Substitutions in a nanobody directed at a bacterial protein

The target is a bacterial pyridoxamine 5'-phosphate oxidase N-terminal domain-containing protein. Its site is assembled from strands, loops and helices, and places hydrophobic side chains alongside polar and positively charged ones.

Target sequence: MKEVLNFLKANKVFFLATAENGIPHVRPFGFVMDCDGKLAFCTSIQKNVCKQLAANPNVEISCVDAQCNTLRIRGKAVFATSEETQRKALEAMPSLSNLYSVGDGKFEIFYLDEPKAVCSTMSGETQVLEV

Starting nanobody (VHH) sequence: EVQLVESGGGLVQPGGSLRLSCAASGFPFFVNAMSWVRQAPGKGLEWIGRIEYDGDTKYNPSLESLVTISRDNSKNTLYLQMNSLRAEDTATYYCARPFLDGGGIPGIGDLDVWGQGTTVTVSS

Backbone model:
Amino acid sequence: MKEVLNFLKANKVFFLATAENGIPHVRPFGFVMDCDGKLAFCTSIQKNVCKQLAANPNVEISCVDAQCNTLRIRGKAVFATSEETQRKALEAMPSLSNLYSVGDGKFEIFYLDEPKAVCSTMSGETQVLEV
Amino acid sequence: EVQLVESGGGLVQPGGSLRLSCAASGFPFFVNAMSWVRQAPGKGLEWIGRIEYDGDTKYNPSLESLVTISRDNSKNTLYLQMNSLRAEDTATYYCARPFLDGGGIPGIGDLDVWGQGTTVTVSS
Repeated sequence: MKEVLNFLKANKVFFLATAENGIPHVRPFGFVMDCDGKLAFCTSIQKNVCKQLAANPNVEISCVDAQCNTLRIRGKAVFATSEETQRKALEAMPSLSNLYSVGDGKFEIFYLDEPKAVCSTMSGETQVLEV
Repeated sequence: EVQLVESGGGLVQPGGSLRLSCAASGFPFFVNAMSWVRQAPGKGLEWIGRIEYDGDTKYNPSLESLVTISRDNSKNTLYLQMNSLRAEDTATYYCARPFLDGGGIPGIGDLDVWGQGTTVTVSS
């Protein structure tokens, strides 16, 4: 898990894909944390990604570093929103408190269940990473 | 470091036009939604509109006929075209970026990075 988390944090922006009625959607994400040994993310209940994940929890993440190594992560989103997980997110990135607060009715936390991570180089070498 | 720097403000006569620019750096601009916001002297923040990565726009309905937001991803630059300017359009104009957690919402509630602003004065 540490290697995957560090890859995502070092590159700051990663892309998270969802599906809606067989139609793919993708958008950038900028937050990730280790939440009780799980790779966790945040969003707002006001955003379409939240509705899409509720309907179809399948996710794929892609992130590219400065050497064009590509990290791909697949998993199933599980919402774990609680005062505890919201606090952990605000501690991990204090600037989120400008947008969200514990118990505000909009701040959602989710993690990936059964995640599978692969990192590939430009030369085509691949490595399965522990998540 | 993420930076947004607005330019192109100044004095313009009523009925005139002005194009503002916002130079972005420190993040992958071409995949991000971007917004324009303004603040008239002594007033609160007023959201002008948003442009998505693909050029799709949403505007504040009260301003929709007066403004056009565009972007040039090859130059990491956001634009605001304003036409038929009135004295009430005198304001500081800001560009801003929404937080990256699933797209944008209408308004200013998800904007996490702001420029310093550029001032537009509409006066005879």

Each chain is numbered sequentially, without an antibody numbering scheme. Every structure and every verdict on binding here comes from computation, not measurement.

In the starting model, the binder's CDR3 loop makes most of the contacts. Its F99 and L100 lie against hydrophobic parts of the target, while its D101 and D110 form salt bridges with target K47. From CDR1, P28 and V31 rest on target V13 and F15, respectively. Each variant is built on and compared with the baseline, the best design so far.

The first substitution is I105->P, at a CDR3 residue that rests against target K47. It is predicted to destabilize the complex severely, and no reliable binding geometry emerges. Proline restricts the backbone and lacks an amide hydrogen, so it may distort the loop as well as remove the isoleucine's packing.

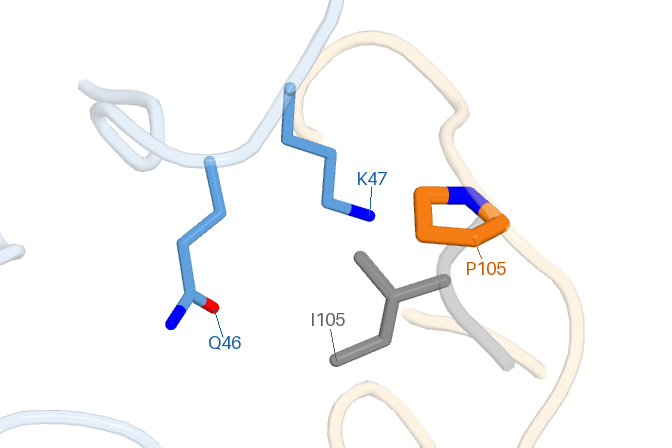
Binder I105->P is shown near target Q46 and K47, with the old side chain gray, the new one orange and target residues blue. Only one of the repeated predictions is pictured each time, with dashes for its possible hydrogen bonds; the discussion ignores those that don't recur across predictions.

The next variant combines P28->L and I105->D in the binder, where the original residues touch target V13 and K47, respectively. The pair is predicted to impair binding and leaves the binder's placement uncertain. An acid near a lysine is apparently no guarantee of a gain, although the cost could come from either substitution.

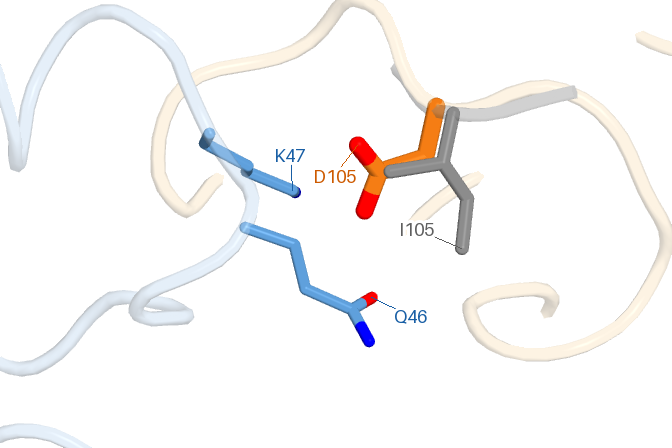
Binder I105->D is shown with target Q46 and K47.

L100->W and D101->N change adjacent CDR3 residues. L100 packs against target V13, P28 and F29, and its backbone hydrogen-bonds to that of G30. D101 sits against target C42, T43 and K47, adding to its salt bridge a backbone hydrogen bond with T43 and a hydrogen bond to Y100. Together the substitutions are predicted to impair binding greatly, and the new contacts cannot be assigned. Tryptophan may be too bulky and asparagine lacks the charge, but their effects are not separated here.

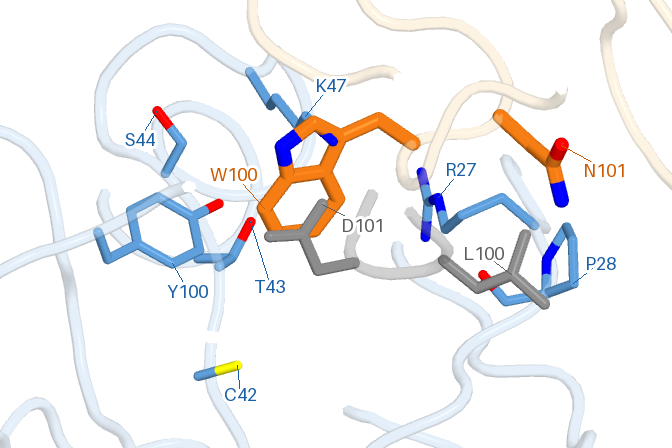
Binder L100->W and D101->N are laid onto the baseline pose, near target residues including P28, T43, K47 and Y100.

Binder P28->L is next paired with D101->M, altering the contact with target V13 and the polar network around target K47. The predicted result is a strongly destabilized complex with no well-defined arrangement. Methionine cannot form the aspartate's salt bridge, which is a plausible cause, though the CDR1 change may contribute.

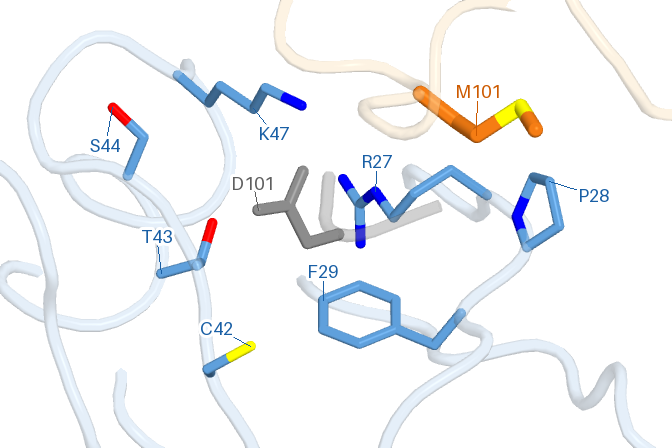
Binder D101->M is laid onto the baseline pose, among target residues including C42, T43 and K47.

G102->W replaces a CDR3 glycine that only grazes target R27, P28, F29, T43, K47 and V49. This substitution is predicted to impair binding severely, and the binder cannot be placed reliably. A glycine with so many near neighbours may occupy a space too tight for a large ring, or adopt a backbone shape that other residues resist.

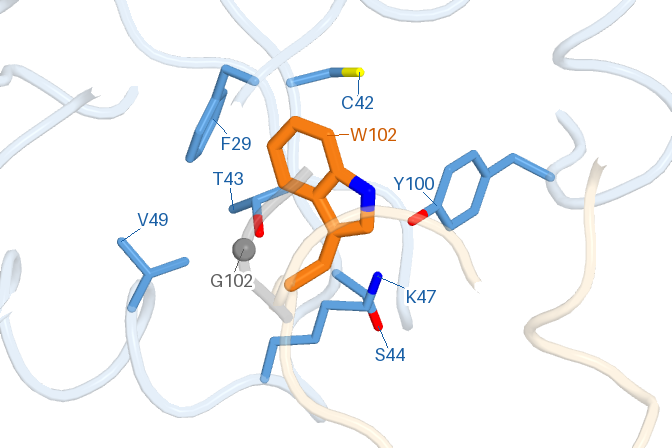
Binder G102->W is laid onto the baseline pose, with target residues including F29, T43, K47 and V49.

Farther along CDR3, L111->F changes a residue in slight contact with target L99. The variant is predicted to destabilize the complex and yields no dependable geometry. So marginal a contact does little to explain the loss; the ring may instead disturb the loop's own packing.

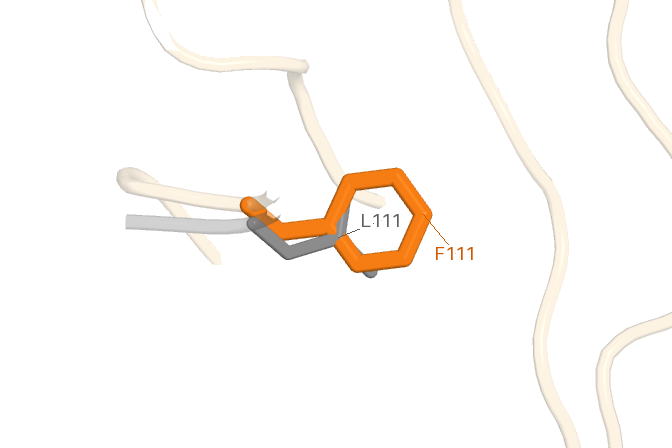
Binder L111->F is shown with no target residue close enough to be drawn.

D101->A, made alone, shortens the binder residue that engages target C42, T43, K47 and Y100. Predicted binding is greatly impaired, with no settled position for the binder. Because alanine is unlikely to cause crowding, the result points to a need for the carboxylate and its interactions. The starting design remains the baseline.

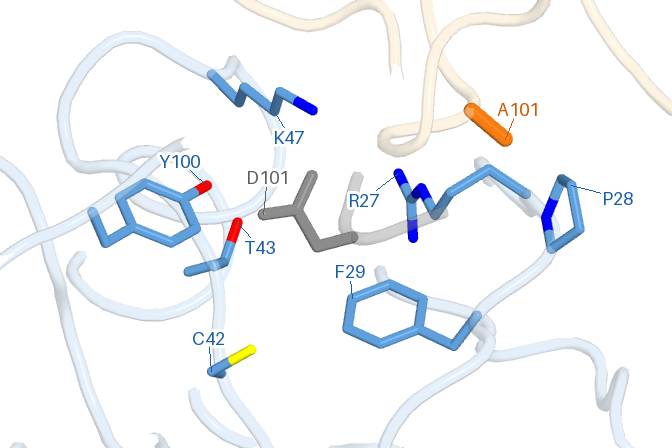
Binder D101->A is laid onto the baseline pose, near target residues including C42, T43, K47 and Y100.

G109->D puts an acid in place of a CDR3 glycine that brushes target L99. It is predicted to stabilize the complex, and this variant becomes the baseline. The aspartate makes only light contact with target Q46, L99 and K106. General attraction to the site's positive charges, or a less flexible loop, could account for the gain.

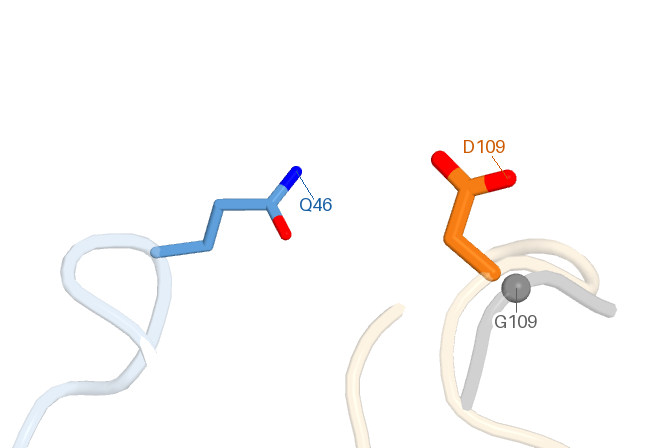
Binder G109->D is shown beside target Q46.

On this baseline, F99->N and L111->D make hydrophobic CDR3 residues polar. F99 nestles against target F31, M93, L96 and L99, while L111 just reaches target L99. The combination is predicted to impair binding and is not kept. The binder adopts a different pose, in which N99 has a backbone hydrogen bond to target K47 and D111 has no lasting contact. Loss of the aromatic packing is a likely contributor, but neither change is isolated.

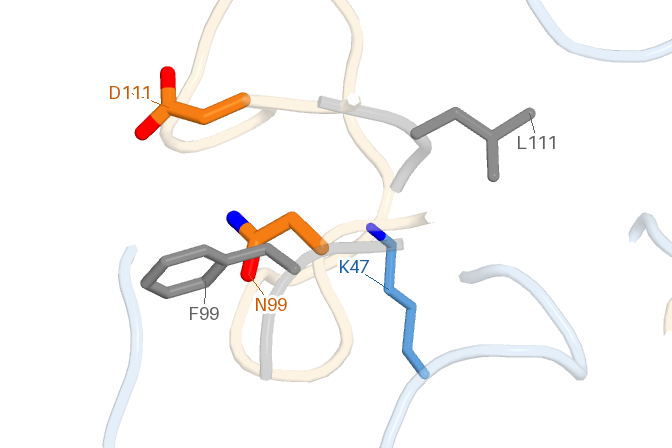
Binder F99->N and L111->D are shown with target K47, the old binder laid onto the new pose.

L100->Q changes the binder leucine that lies on target V13, P28 and F29 and pairs with the G30 backbone. It is predicted to destabilize the complex greatly, leaving no trustworthy picture of the contacts. Glutamine is fairly close to leucine in size, so the likely problem is a polar amide on a nonpolar surface.

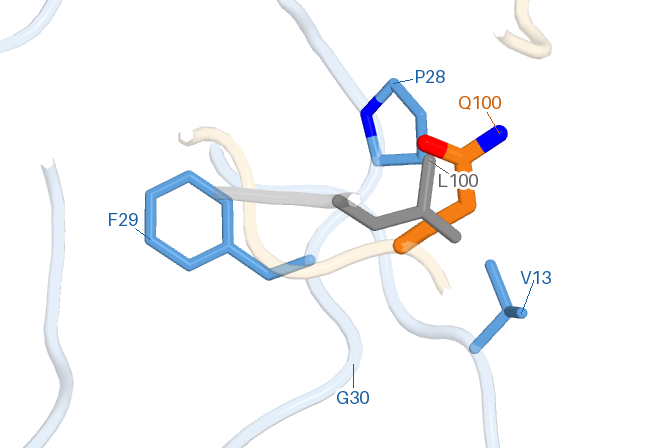
Binder L100->Q is shown with target V13, P28, F29 and G30.

G103->D replaces a CDR3 glycine whose backbone hydrogen-bonds to target K47. The substitution is predicted to improve binding and joins G109->D in the baseline. D103 now lies against target R27 and forms a salt bridge with it. The gain probably comes from this charge pairing, which glycine cannot supply.

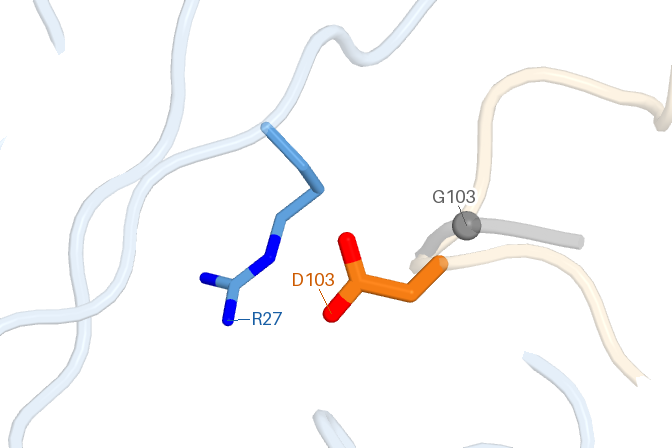
Binder G103->D is shown beside target R27.

D101->H returns to the binder aspartate that pairs with target K47 and hydrogen-bonds to T43 and Y100. A large destabilization of the complex is predicted. Histidine keeps the packing and those hydrogen bonds, and also leans on target Y100, but the salt bridge disappears. Nearby, binder F99 loses a backbone hydrogen bond to K47 that is present in the current baseline, while binder D103 gains one. With so much preserved, the missing negative charge is the likeliest cause, consistent with the alanine, asparagine and methionine variants.

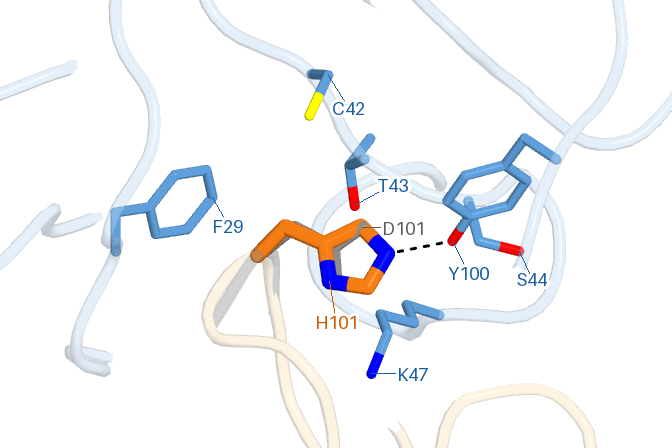
Binder D101->H is shown among target residues including C42, T43, K47 and Y100.

L100->H places an imidazole where the binder's leucine meets target V13, P28 and F29. It is predicted to impair binding severely, and no clear docking arrangement results. Read alongside the glutamine and tryptophan variants, this suggests that the patch prefers an aliphatic side chain of moderate size.

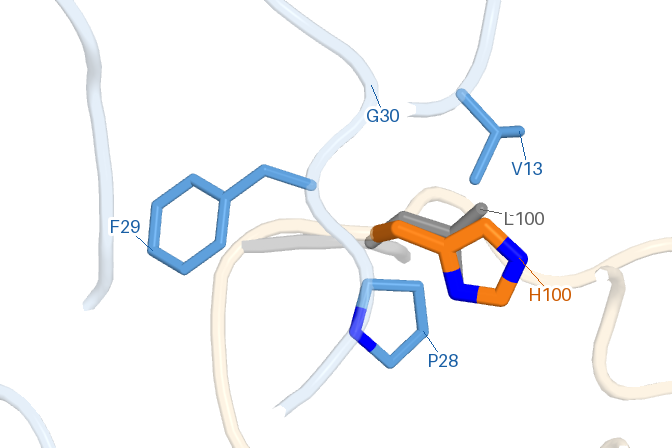
Binder L100->H is shown with target V13, P28, F29 and G30.

Another variant combines N32->I in CDR1 with G102->Y in CDR3. N32 has no persistent target contact, and G102 skims target R27, P28, F29, K47 and V49. The pair is predicted to destabilize the complex greatly, and the binder's position is unresolved. Tyrosine may be as hard to accommodate as tryptophan at position 102, although an effect of N32->I cannot be excluded.

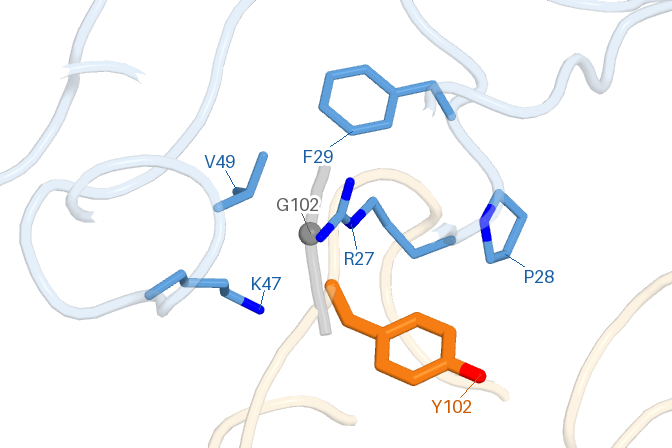
Binder G102->Y is shown with target R27, P28, F29, K47 and V49.

A33->G in CDR1 and I108->L in CDR3 alter residues that make no consistent contact with the target. Together they are predicted to improve binding, and both enter the baseline. Neither new residue touches the target steadily, so the contacts do not explain the gain. An adjustment of loop shape is possible, but neither substitution can be credited alone.

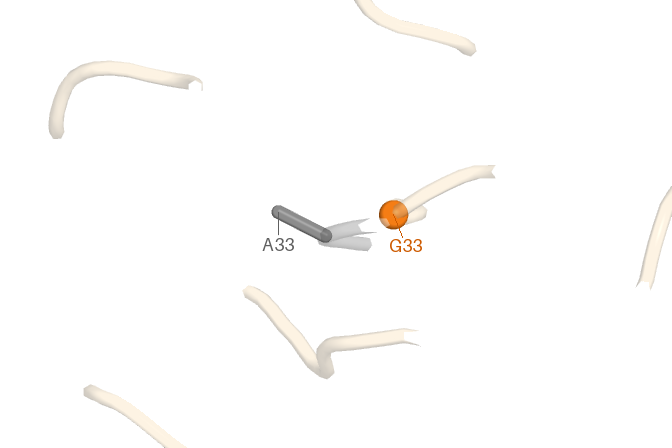
Binder A33->G is shown with no target residue close enough to be drawn.

The best design of the series carries A33->G, G103->D, I108->L and G109->D.

Final sequence: EVQLVESGGGLVQPGGSLRLSCAASGFPFFVNGMSWVRQAPGKGLEWIGRIEYDGDTKYNPSLESLVTISRDNSKNTLYLQMNSLRAEDTATYYCARPFLDGDGIPGLDDLDVWGQGTTVTVSS

This design is predicted to bind far better than the start, with moderate confidence in the modelled interface. It retains the contacts of binder P28, V31, F99, L100 and D101. Among its other CDR3 residues, D103 pairs with target R27, and D110 with target K47. Binder I105 now rests on target Q46, to which binder D109 hydrogen-bonds, and binder D112 packs against target L99 and makes a backbone hydrogen bond to target N98.

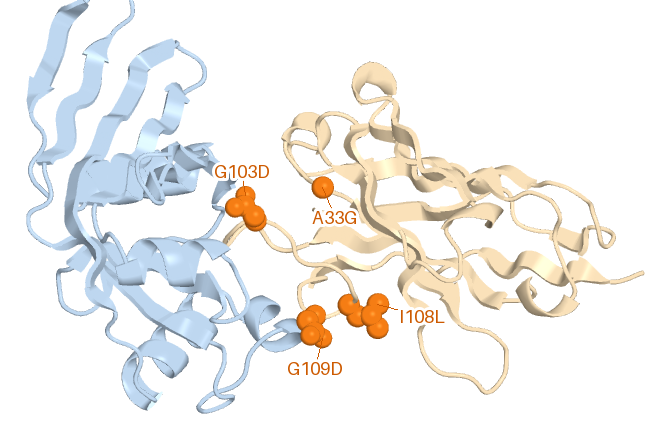
The whole final complex is shown with the target pale blue, the binder pale orange and side chains that differ from the start as orange spheres.

For this target, the predictions favor a CDR3 that combines hydrophobic packing with well-placed acids. The clearest preferences are leucine at binder position 100, against target V13, P28 and F29, and aspartate at 101, facing target K47 and Y100. Phenylalanine at 99 appears to suit the patch of target F31, M93, L96 and L99, though the evidence comes from a paired change. Aspartates are also favored at binder 103, opposite target R27, and at 109, near target Q46, while G33 and L108 are supported only as a pair. The predictions argue against removing the charge at binder position 101, polar or bulky residues at 100, aromatic residues in place of glycine at 102, proline at 105 and phenylalanine at 111.